# Shaping a minibinder against a Pseudomonas LprI-like protein

The target is a Pseudomonas protein containing a lysozyme inhibitor LprI-like N-terminal domain.

Target sequence: MRHLALLLLGLCMAISAAESEDPCQQGSAMAANLCHGPAWQAAEDELQRSYDRLLSHFKEYEPELVVELRDAQRSWIRQREQSCSLYARSRVQGSPWTGFWAAQCMAEQARARAAWLKTMLEDEL

Starting 82-residue minibinder: DKWTEAEVIQLFEMILDRAREYPKEFGLDNPEGKKFVREMIKEKIEELEKKKEEAKKVNPSLIDKYNEIKKEMEDMVEELKK

Structure prediction before any mutation:
Amino acid sequence: MRHLALLLLGLCMAISAAESEDPCQQGSAMAANLCHGPAWQAAEDELQRSYDRLLSHFKEYEPELVVELRDAQRSWIRQREQSCSLYARSRVQGSPWTGFWAAQCMAEQARARAAWLKTMLEDEL
Amino acid sequence: DKWTEAEVIQLFEMILDRAREYPKEFGLDNPEGKKFVREMIKEKIEELEKKKEEAKKVNPSLIDKYNEIKKEMEDMVEELKK
Repeated sequence: MRHLALLLLGLCMAISAAESEDPCQQGSAMAANLCHGPAWQAAEDELQRSYDRLLSHFKEYEPELVVELRDAQRSWIRQREQSCSLYARSRVQGSPWTGFWAAQCMAEQARARAAWLKTMLEDEL
Repeated sequence: DKWTEAEVIQLFEMILDRAREYPKEFGLDNPEGKKFVREMIKEKIEELEKKKEEAKKVNPSLIDKYNEIKKEMEDMVEELKK
């Protein structure tokens, strides 16, 4: 797919050379972090949207649950930090790869939390 | 293991990126939320500080990047007090 855009011989070679430095080829933690960064950001953005939607619903229709939702989210944020630190360090310590594994874990847990929050909102509607 | 200069810079930037997400994730329309976000950013400052000596061993000039990123996070904490 990424090689389908341009097939001119000289131009394709230049484009192919630029694409050969694809960060998604995991030769280093730096490359992996660059490759996965947009997906990690998308996961955080979706988490934020899911939380904000549910919070807004509670503020309007079930205001007594607002404090409980905020408390639960704060606890979850701390739990995610601790869990992903543990996970990453269980794979490797003191390495640039430790950061990669922590970030992957954070994003995966963000996706799971976002899905749960969306399901809770859908059950309310 | 021995870190490269680029790896230390990326580590610092990832710490900062994490700190920048907390205000977004939580909403700042309540005092408890602001306090929590300040606490989480302070923990990222501590995480950065734990890497200061290793950064100096890799290249003393990395202290400029360390100070830049630390200052940005400290400014975020101060802004959240308003």

The site is mostly helical. The target's Met30, Asn33 and Pro96 meet the early part of binder helix 1, while its Glu44 and Gln48 meet the later part. The binder's next loop and helix 2 face a ridge of target arginines, Arg70, Arg74 and Arg78, accompanied by Ile77 and Glu81.

The structures and binding effects here, however plausible, are computed rather than measured. Each step mutates the parent sequence, meaning the best design so far, and is compared with it.

## Helix 1 and its surroundings

Problem 1. Is Q10W+E32G an upgrade over the parent sequence?

Solution. No, it is a large predicted downgrade. Binder Gln10 lies against target Met30 and Asn33, hydrogen bonding to Asn33 and the Met30 backbone, while binder Glu32 only grazes target Arg74. The variant cannot be placed reliably on the target. Bulky tryptophan probably cannot reproduce the amide's bonds, although glycine could also loosen helix 2.

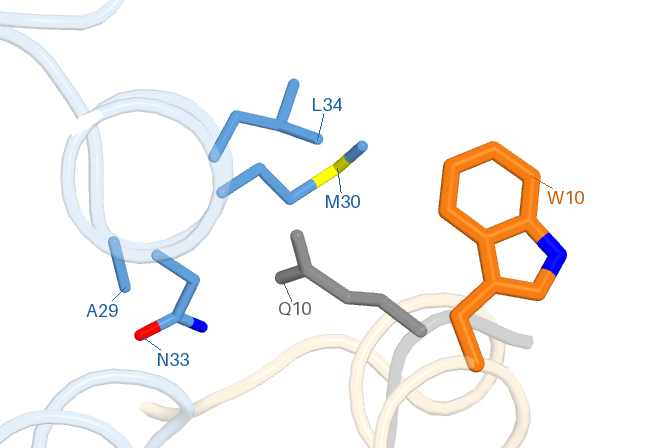
Q10W overlaid on the parent's pose, with the old side chain gray, the new one orange, and target Ala29, Met30, Asn33 and Leu34 blue. Only one of the repeated predictions is pictured each time, with dashes for its possible hydrogen bonds; only those that persist from model to model count as bonds in the text.

Problem 2. Does K24Y improve complementarity at the interface?

Solution. No, predicted binding worsens. Binder Lys24 hydrogen bonds to target Gln48 through its backbone, and tyrosine keeps that bond. The contacts do not explain the loss.

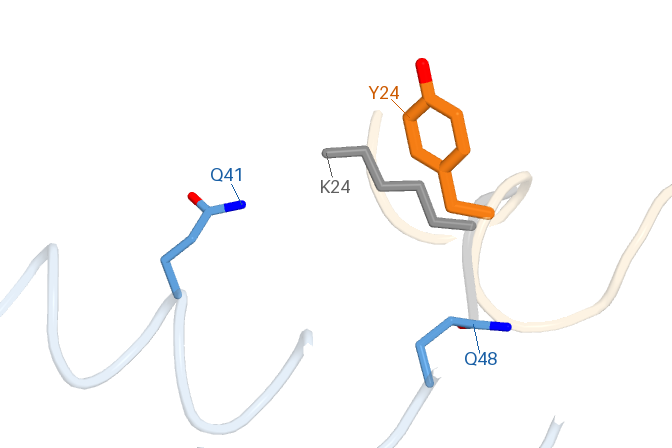
K24Y beside target Gln41 and Gln48.

Problem 3. Does E7Y+F36L strengthen the binder's hold on the target?

Solution. No, modelled binding gets much weaker. In the parent, Glu7 rests on target Pro96, and Phe36 in helix 2 covers target Arg74, Ile77 and Arg78. No dependable complex emerges for the variant. Leucine may cover the ridge poorly, or tyrosine may crowd the proline; this step cannot separate the two.

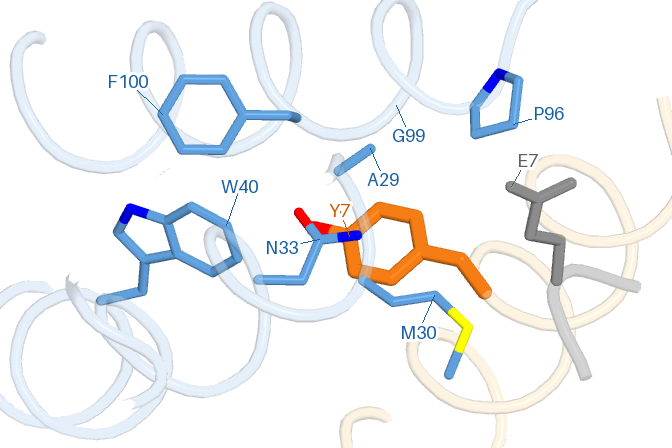
E7Y overlaid on the parent's pose, near target Met30, Asn33, Pro96 and Phe100.

Problem 4. Can I order E25M+N30D without expecting to lose binding?

Solution. Yes, binding is predicted to improve. Binder Glu25 sits near the like-charged target Glu44. Methionine removes that pairing, keeps the backbone bond to target Gln48 and adds packing against Ile77. In the binder's loop, Asn30 only brushes target Arg70 and Arg74, whereas aspartate forms salt bridges with both. Either mutation could supply the gain, and both enter the parent sequence.

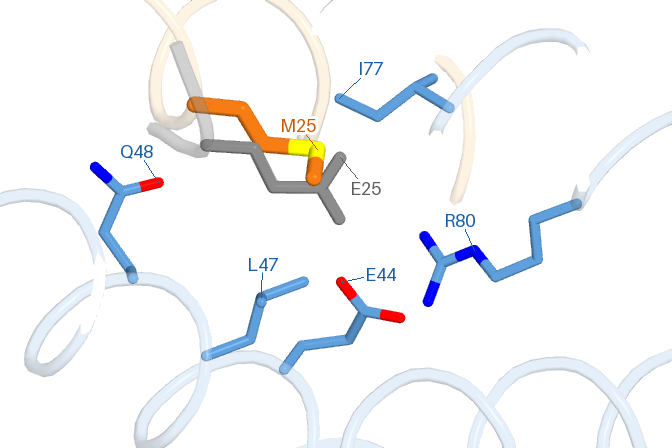
E25M among target Glu44, Leu47, Gln48, Ile77 and Arg80.

Problem 5. Is the R18M variant predicted to be the better binder?

Solution. No, it is predicted worse. Binder Arg18 forms a salt bridge with target Glu44 and leans on Met106, though it lies close to the positive Arg80. Methionine makes only glancing contact with target Glu81 and Met106, and binder Asp29 loses its bridge to target Lys59. Arginine's charge and reach appear to outweigh the nearby repulsion.

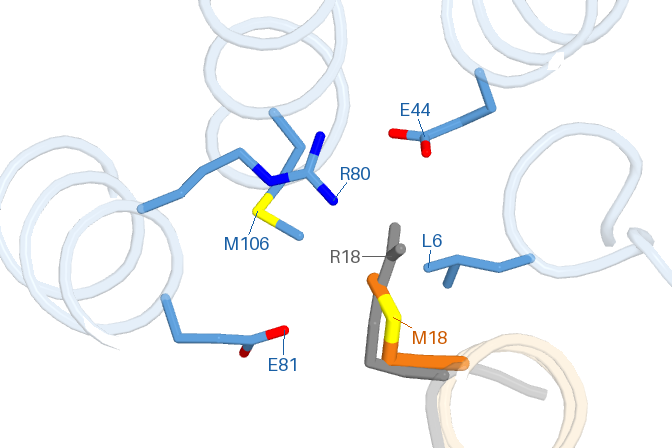
R18M with target Glu44, Arg80, Glu81 and Met106.

## Helix 2 and the arginine ridge

Problem 6. Assume F36R+E39R is introduced. Is binding predicted to drop?

Solution. Yes, it is predicted to drop sharply. The binder gives up both the Phe36 ring and the salt bridge from Glu39 to target Arg78, and its placement becomes uncertain. Two new positive charges facing an arginine-rich surface plausibly add repulsion to those losses.

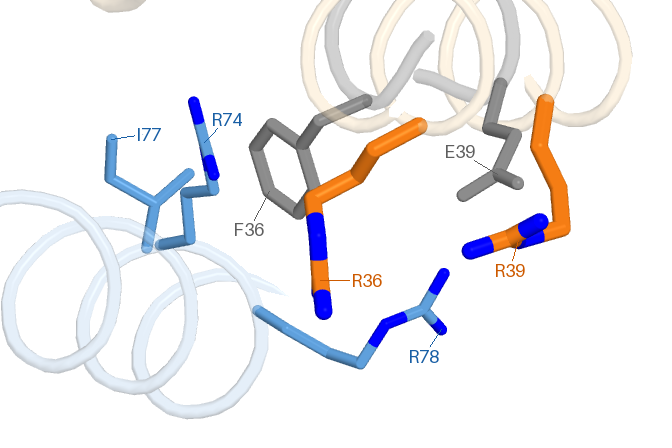
F36R+E39R opposite target Arg74, Ile77 and Arg78.

Problem 7. Is A6W+F36N an upgrade over the parent sequence?

Solution. No, the prediction is a severe downgrade. In the parent, the small Ala6 of helix 1 fits against target Met30 while Phe36 spans the ridge. With no trustworthy bound arrangement, the new contacts are unknown. Tryptophan may be too large for the first spot, and asparagine too small and polar for the second.

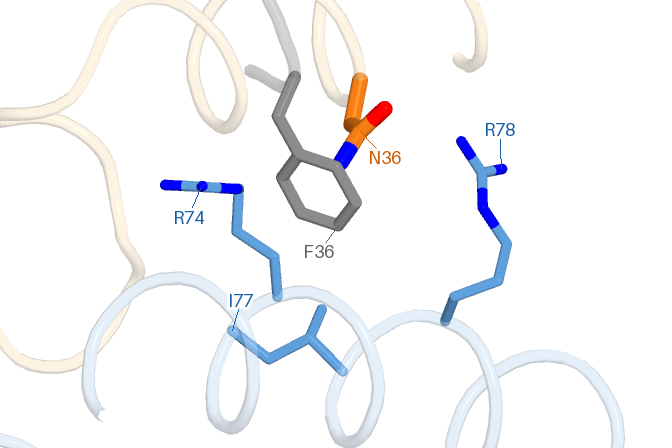
F36N overlaid on the parent's pose, with target Arg74, Ile77 and Arg78.

## The Asn33 patch, the Arg70 edge and the periphery

Problem 8. Does Q10N+M14K improve complementarity with the target?

Solution. No, computed binding worsens greatly. Binder Asn10 still touches target Met30 but loses both of glutamine's hydrogen bonds, perhaps because it is one carbon shorter. Binder Met14 contacts target Asn33 and Trp40, whereas lysine keeps only Asn33. The bridge from binder Arg18 to target Glu44 also disappears. Neither mutation can be blamed alone.

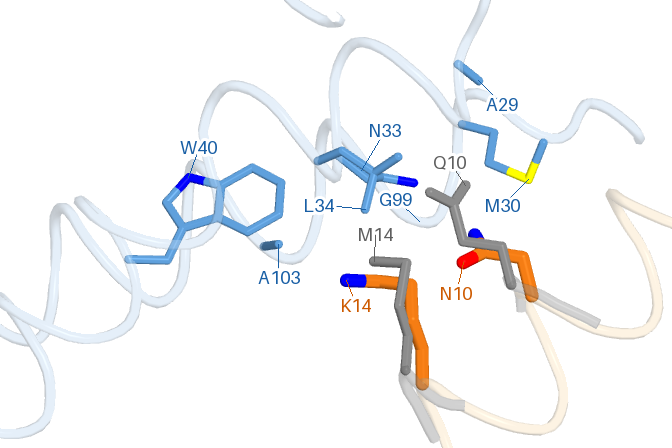
Q10N+M14K near target Met30, Asn33 and Trp40.

Problem 9. Does G33D strengthen how the binder holds the target?

Solution. Yes, it strengthens predicted binding. Gly33 in binder helix 2 scarcely reaches target Arg74, but aspartate forms salt bridges with both Arg70 and Arg74. That charge match apparently outweighs the loss of binder Met25's backbone bond to target Gln48. As a lone mutation, G33D earns the credit, and it is carried forward.

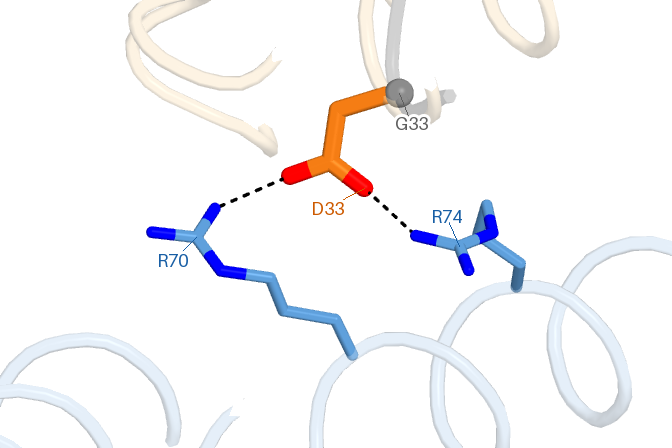
G33D facing target Arg70 and Arg74.

Problem 10. Can I order E7D+G27D without expecting weaker binding?

Solution. Yes, binding is expected to improve. Binder Asp7 rests on target Pro96 just as glutamate does. Gly27 in the binder's loop has no consistent partner, while Asp27 lies against target Arg70 and forms a salt bridge with it. Binder Met25 regains its backbone bond to target Gln48 as Lys24 loses its own. Binder Glu21 loses a hydrogen bond to target Gln41, but also its like-charge pairing with Glu44. The new bridge is a likely contributor, though it is not tested alone. Both mutations join the parent sequence.

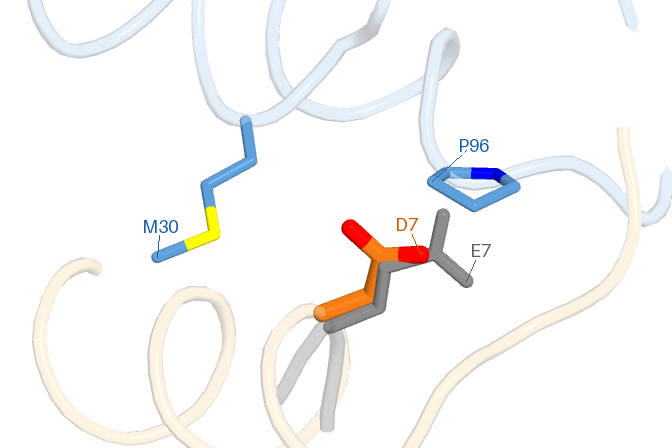
E7D beside target Met30 and Pro96.

Problem 11. Is the K82D variant predicted to be the better binder?

Solution. No, it is predicted comparable. Neither lysine nor aspartate at the binder's C terminus makes lasting contact with the target, which probably explains why reversing the charge matters so little. The parent keeps Lys82.

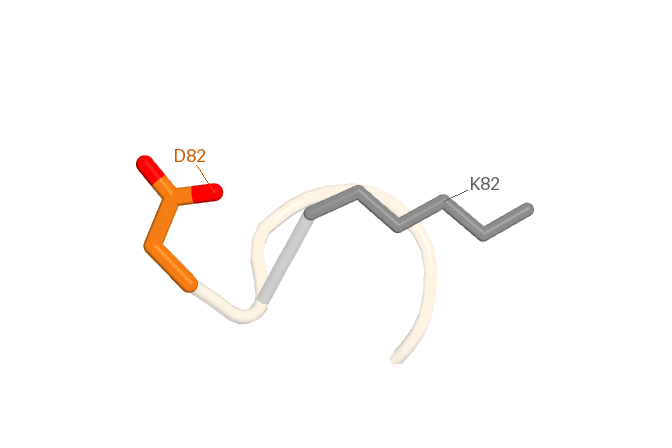
K82D with the parent overlaid on the new pose and no target residue near enough to draw.

Problem 12. Assume Q10V+D33W is introduced. Is binding predicted to drop?

Solution. Yes, a steep drop is predicted. Binder Val10 keeps contact with target Met30, but its side chain cannot hydrogen bond. Binder Trp33 spreads over target Arg70, Gln73, Arg74 and Ile77, replacing aspartate's remaining salt bridge, to Arg74. Although binder Met14 gains contact with target Gly99, binder Phe26 and Phe36 lose their packing on Arg74 and Arg78, respectively. The added surface seems unable to repay the combined losses.

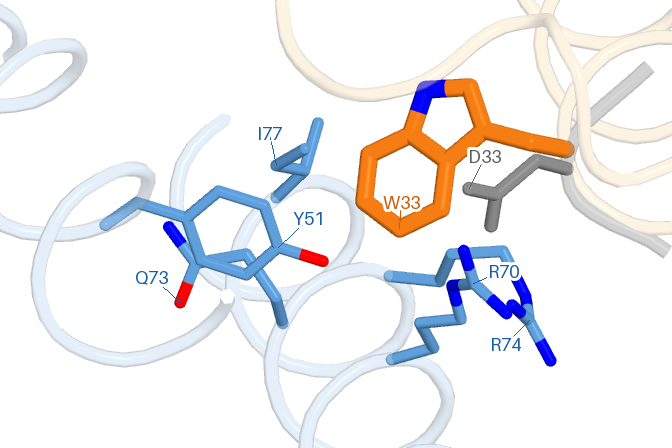
D33W among target Tyr51, Arg70, Gln73, Arg74 and Ile77.

## Both helices and the N-terminal loop

Problem 13. Is M14R+F36I an upgrade for binding?

Solution. No, it is a major predicted downgrade. Where binder Met14 simply touches target Asn33, arginine hydrogen bonds to it and to the Gly99 backbone. Binder Ile36 keeps target Arg74 and Arg78 but misses Ile77, which binder Met40 picks up. The binder also loses contacts from Arg18 to Met106, Met25 to Gln48 and Phe26 to Gln73. Either mutation may unsettle the wider fit, despite the new hydrogen bonds.

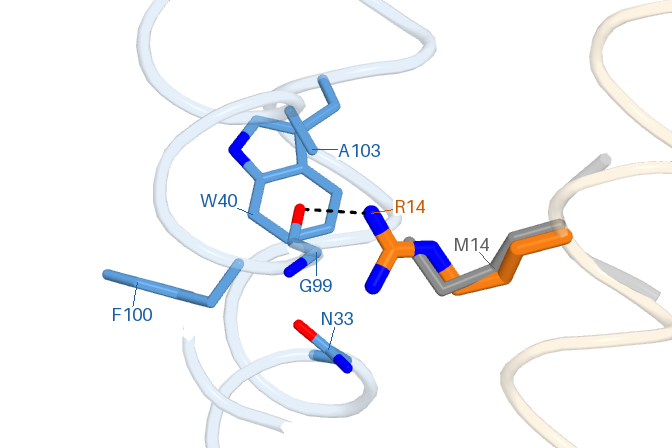
M14R near target Asn33, Trp40, Gly99 and Ala103.

Problem 14. Does D1Y+F36L improve complementarity at the interface?

Solution. No, modelled binding is far worse. Binder Tyr1 settles on target Ser95 and Pro96, which aspartate only skims. Leu36, like isoleucine, keeps the two target arginines and loses Ile77. Binder Met40 and Tyr22 gain packing on target Ile77 and Glu81, respectively, but binder Glu39 loses its salt bridge, Met25 its backbone bond and Phe26 its contact with Gln73. The recurring pattern suggests that the ring at position 36 matters, though a second mutation always accompanies its removal.

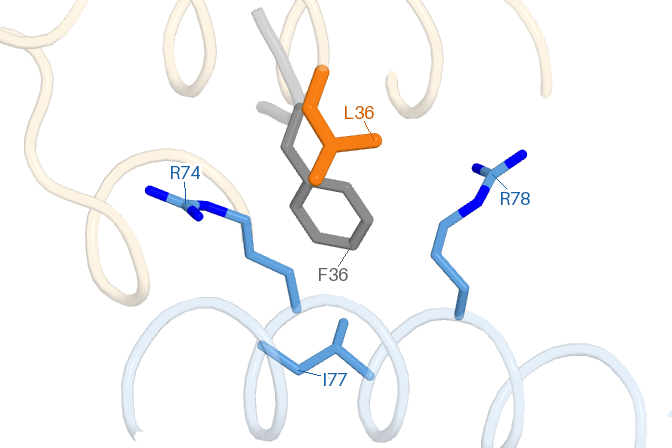
F36L against target Arg74, Ile77 and Arg78.

Problem 15. Does K2H+E43K strengthen the binder's hold?

Solution. No, predicted binding stays roughly where it is. Binder position 2 only grazes target Pro96 with either side chain. In helix 2, Lys43 turns glutamate's salt bridge with target Arg78 into a like-charge pairing. The contacts do not explain this tolerance, although binder Glu39 may be partner enough for Arg78. Neither mutation is kept.

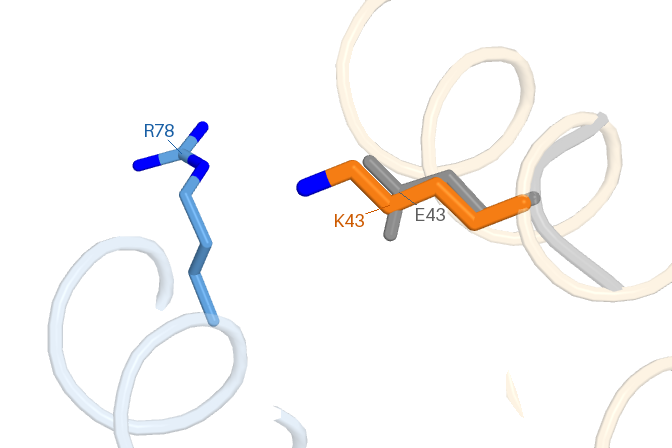
E43K beside target Arg78.

Problem 16. Can I order M40W without expecting to lose binding?

Solution. No, binding is predicted to drop. Met40 in binder helix 2 rests against target Glu81, and tryptophan reaches Ile77 as well. Binder Tyr22 switches its hydrogen bond from target Glu81 to Arg80, and binder Asp27 loses its packing on Arg70. Meanwhile, binder Met25 gains target Leu47, and Arg18 no longer sits close to Arg80. These mixed changes give no clear cause, though the larger ring may disturb its neighbours.

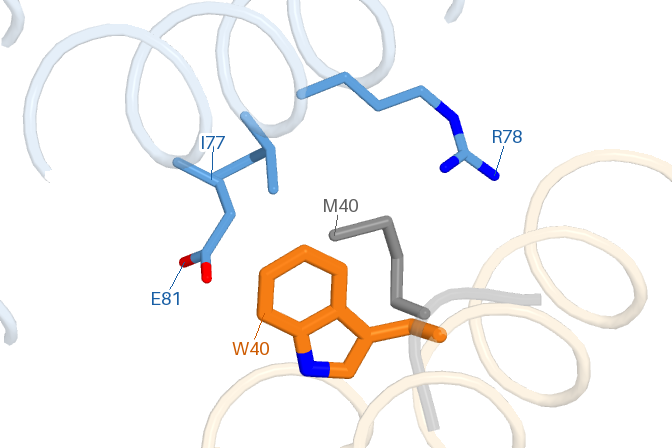
M40W with target Ile77, Arg78 and Glu81.

## The whole interface

The best design comes from step 10 and carries E7D+E25M+G27D+N30D+G33D. It is predicted to bind far better than the starting design, with a confidently modelled interface.

Final sequence: DKWTEADVIQLFEMILDRAREYPKMFDLDDPEDKKFVREMIKEKIEELEKKKEEAKKVNPSLIDKYNEIKKEMEDMVEELKK

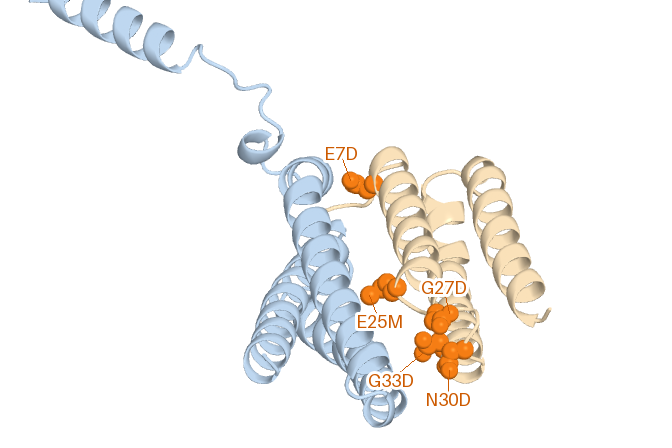
The final complex, with the target pale blue, the binder pale orange and the side chains that differ from the start as orange spheres.

The predictions favor acidic binder residues at positions 27, 30 and 33, facing target Arg70 and Arg74. Every improving step adds an aspartate there, though only Asp33 is tested alone. They also favor keeping binder Arg18 opposite target Glu44, and are consistent with an uncharged, hydrophobic side chain at position 25.

Two apparent anchors support these charges: binder Gln10, whose amide reaches target Met30 and Asn33, and binder Phe36, whose ring covers target Ile77 and the flanking arginines. Every variant replacing either fares far worse, always as part of a double mutation. The case for retaining binder Ala6, Met14 and Glu39 is weaker, since each changes only alongside an anchor.

The predictions argue against replacing those anchors, putting positive charge at binder positions 36 and 39 together, or introducing tyrosine at 24 or tryptophan at 40. Positions 2, 43 and 82 tolerate the mutations tried. Overall, they favor a binder that preserves its amide and aromatic contacts and brings short acidic side chains to the Arg70 end of the target's ridge.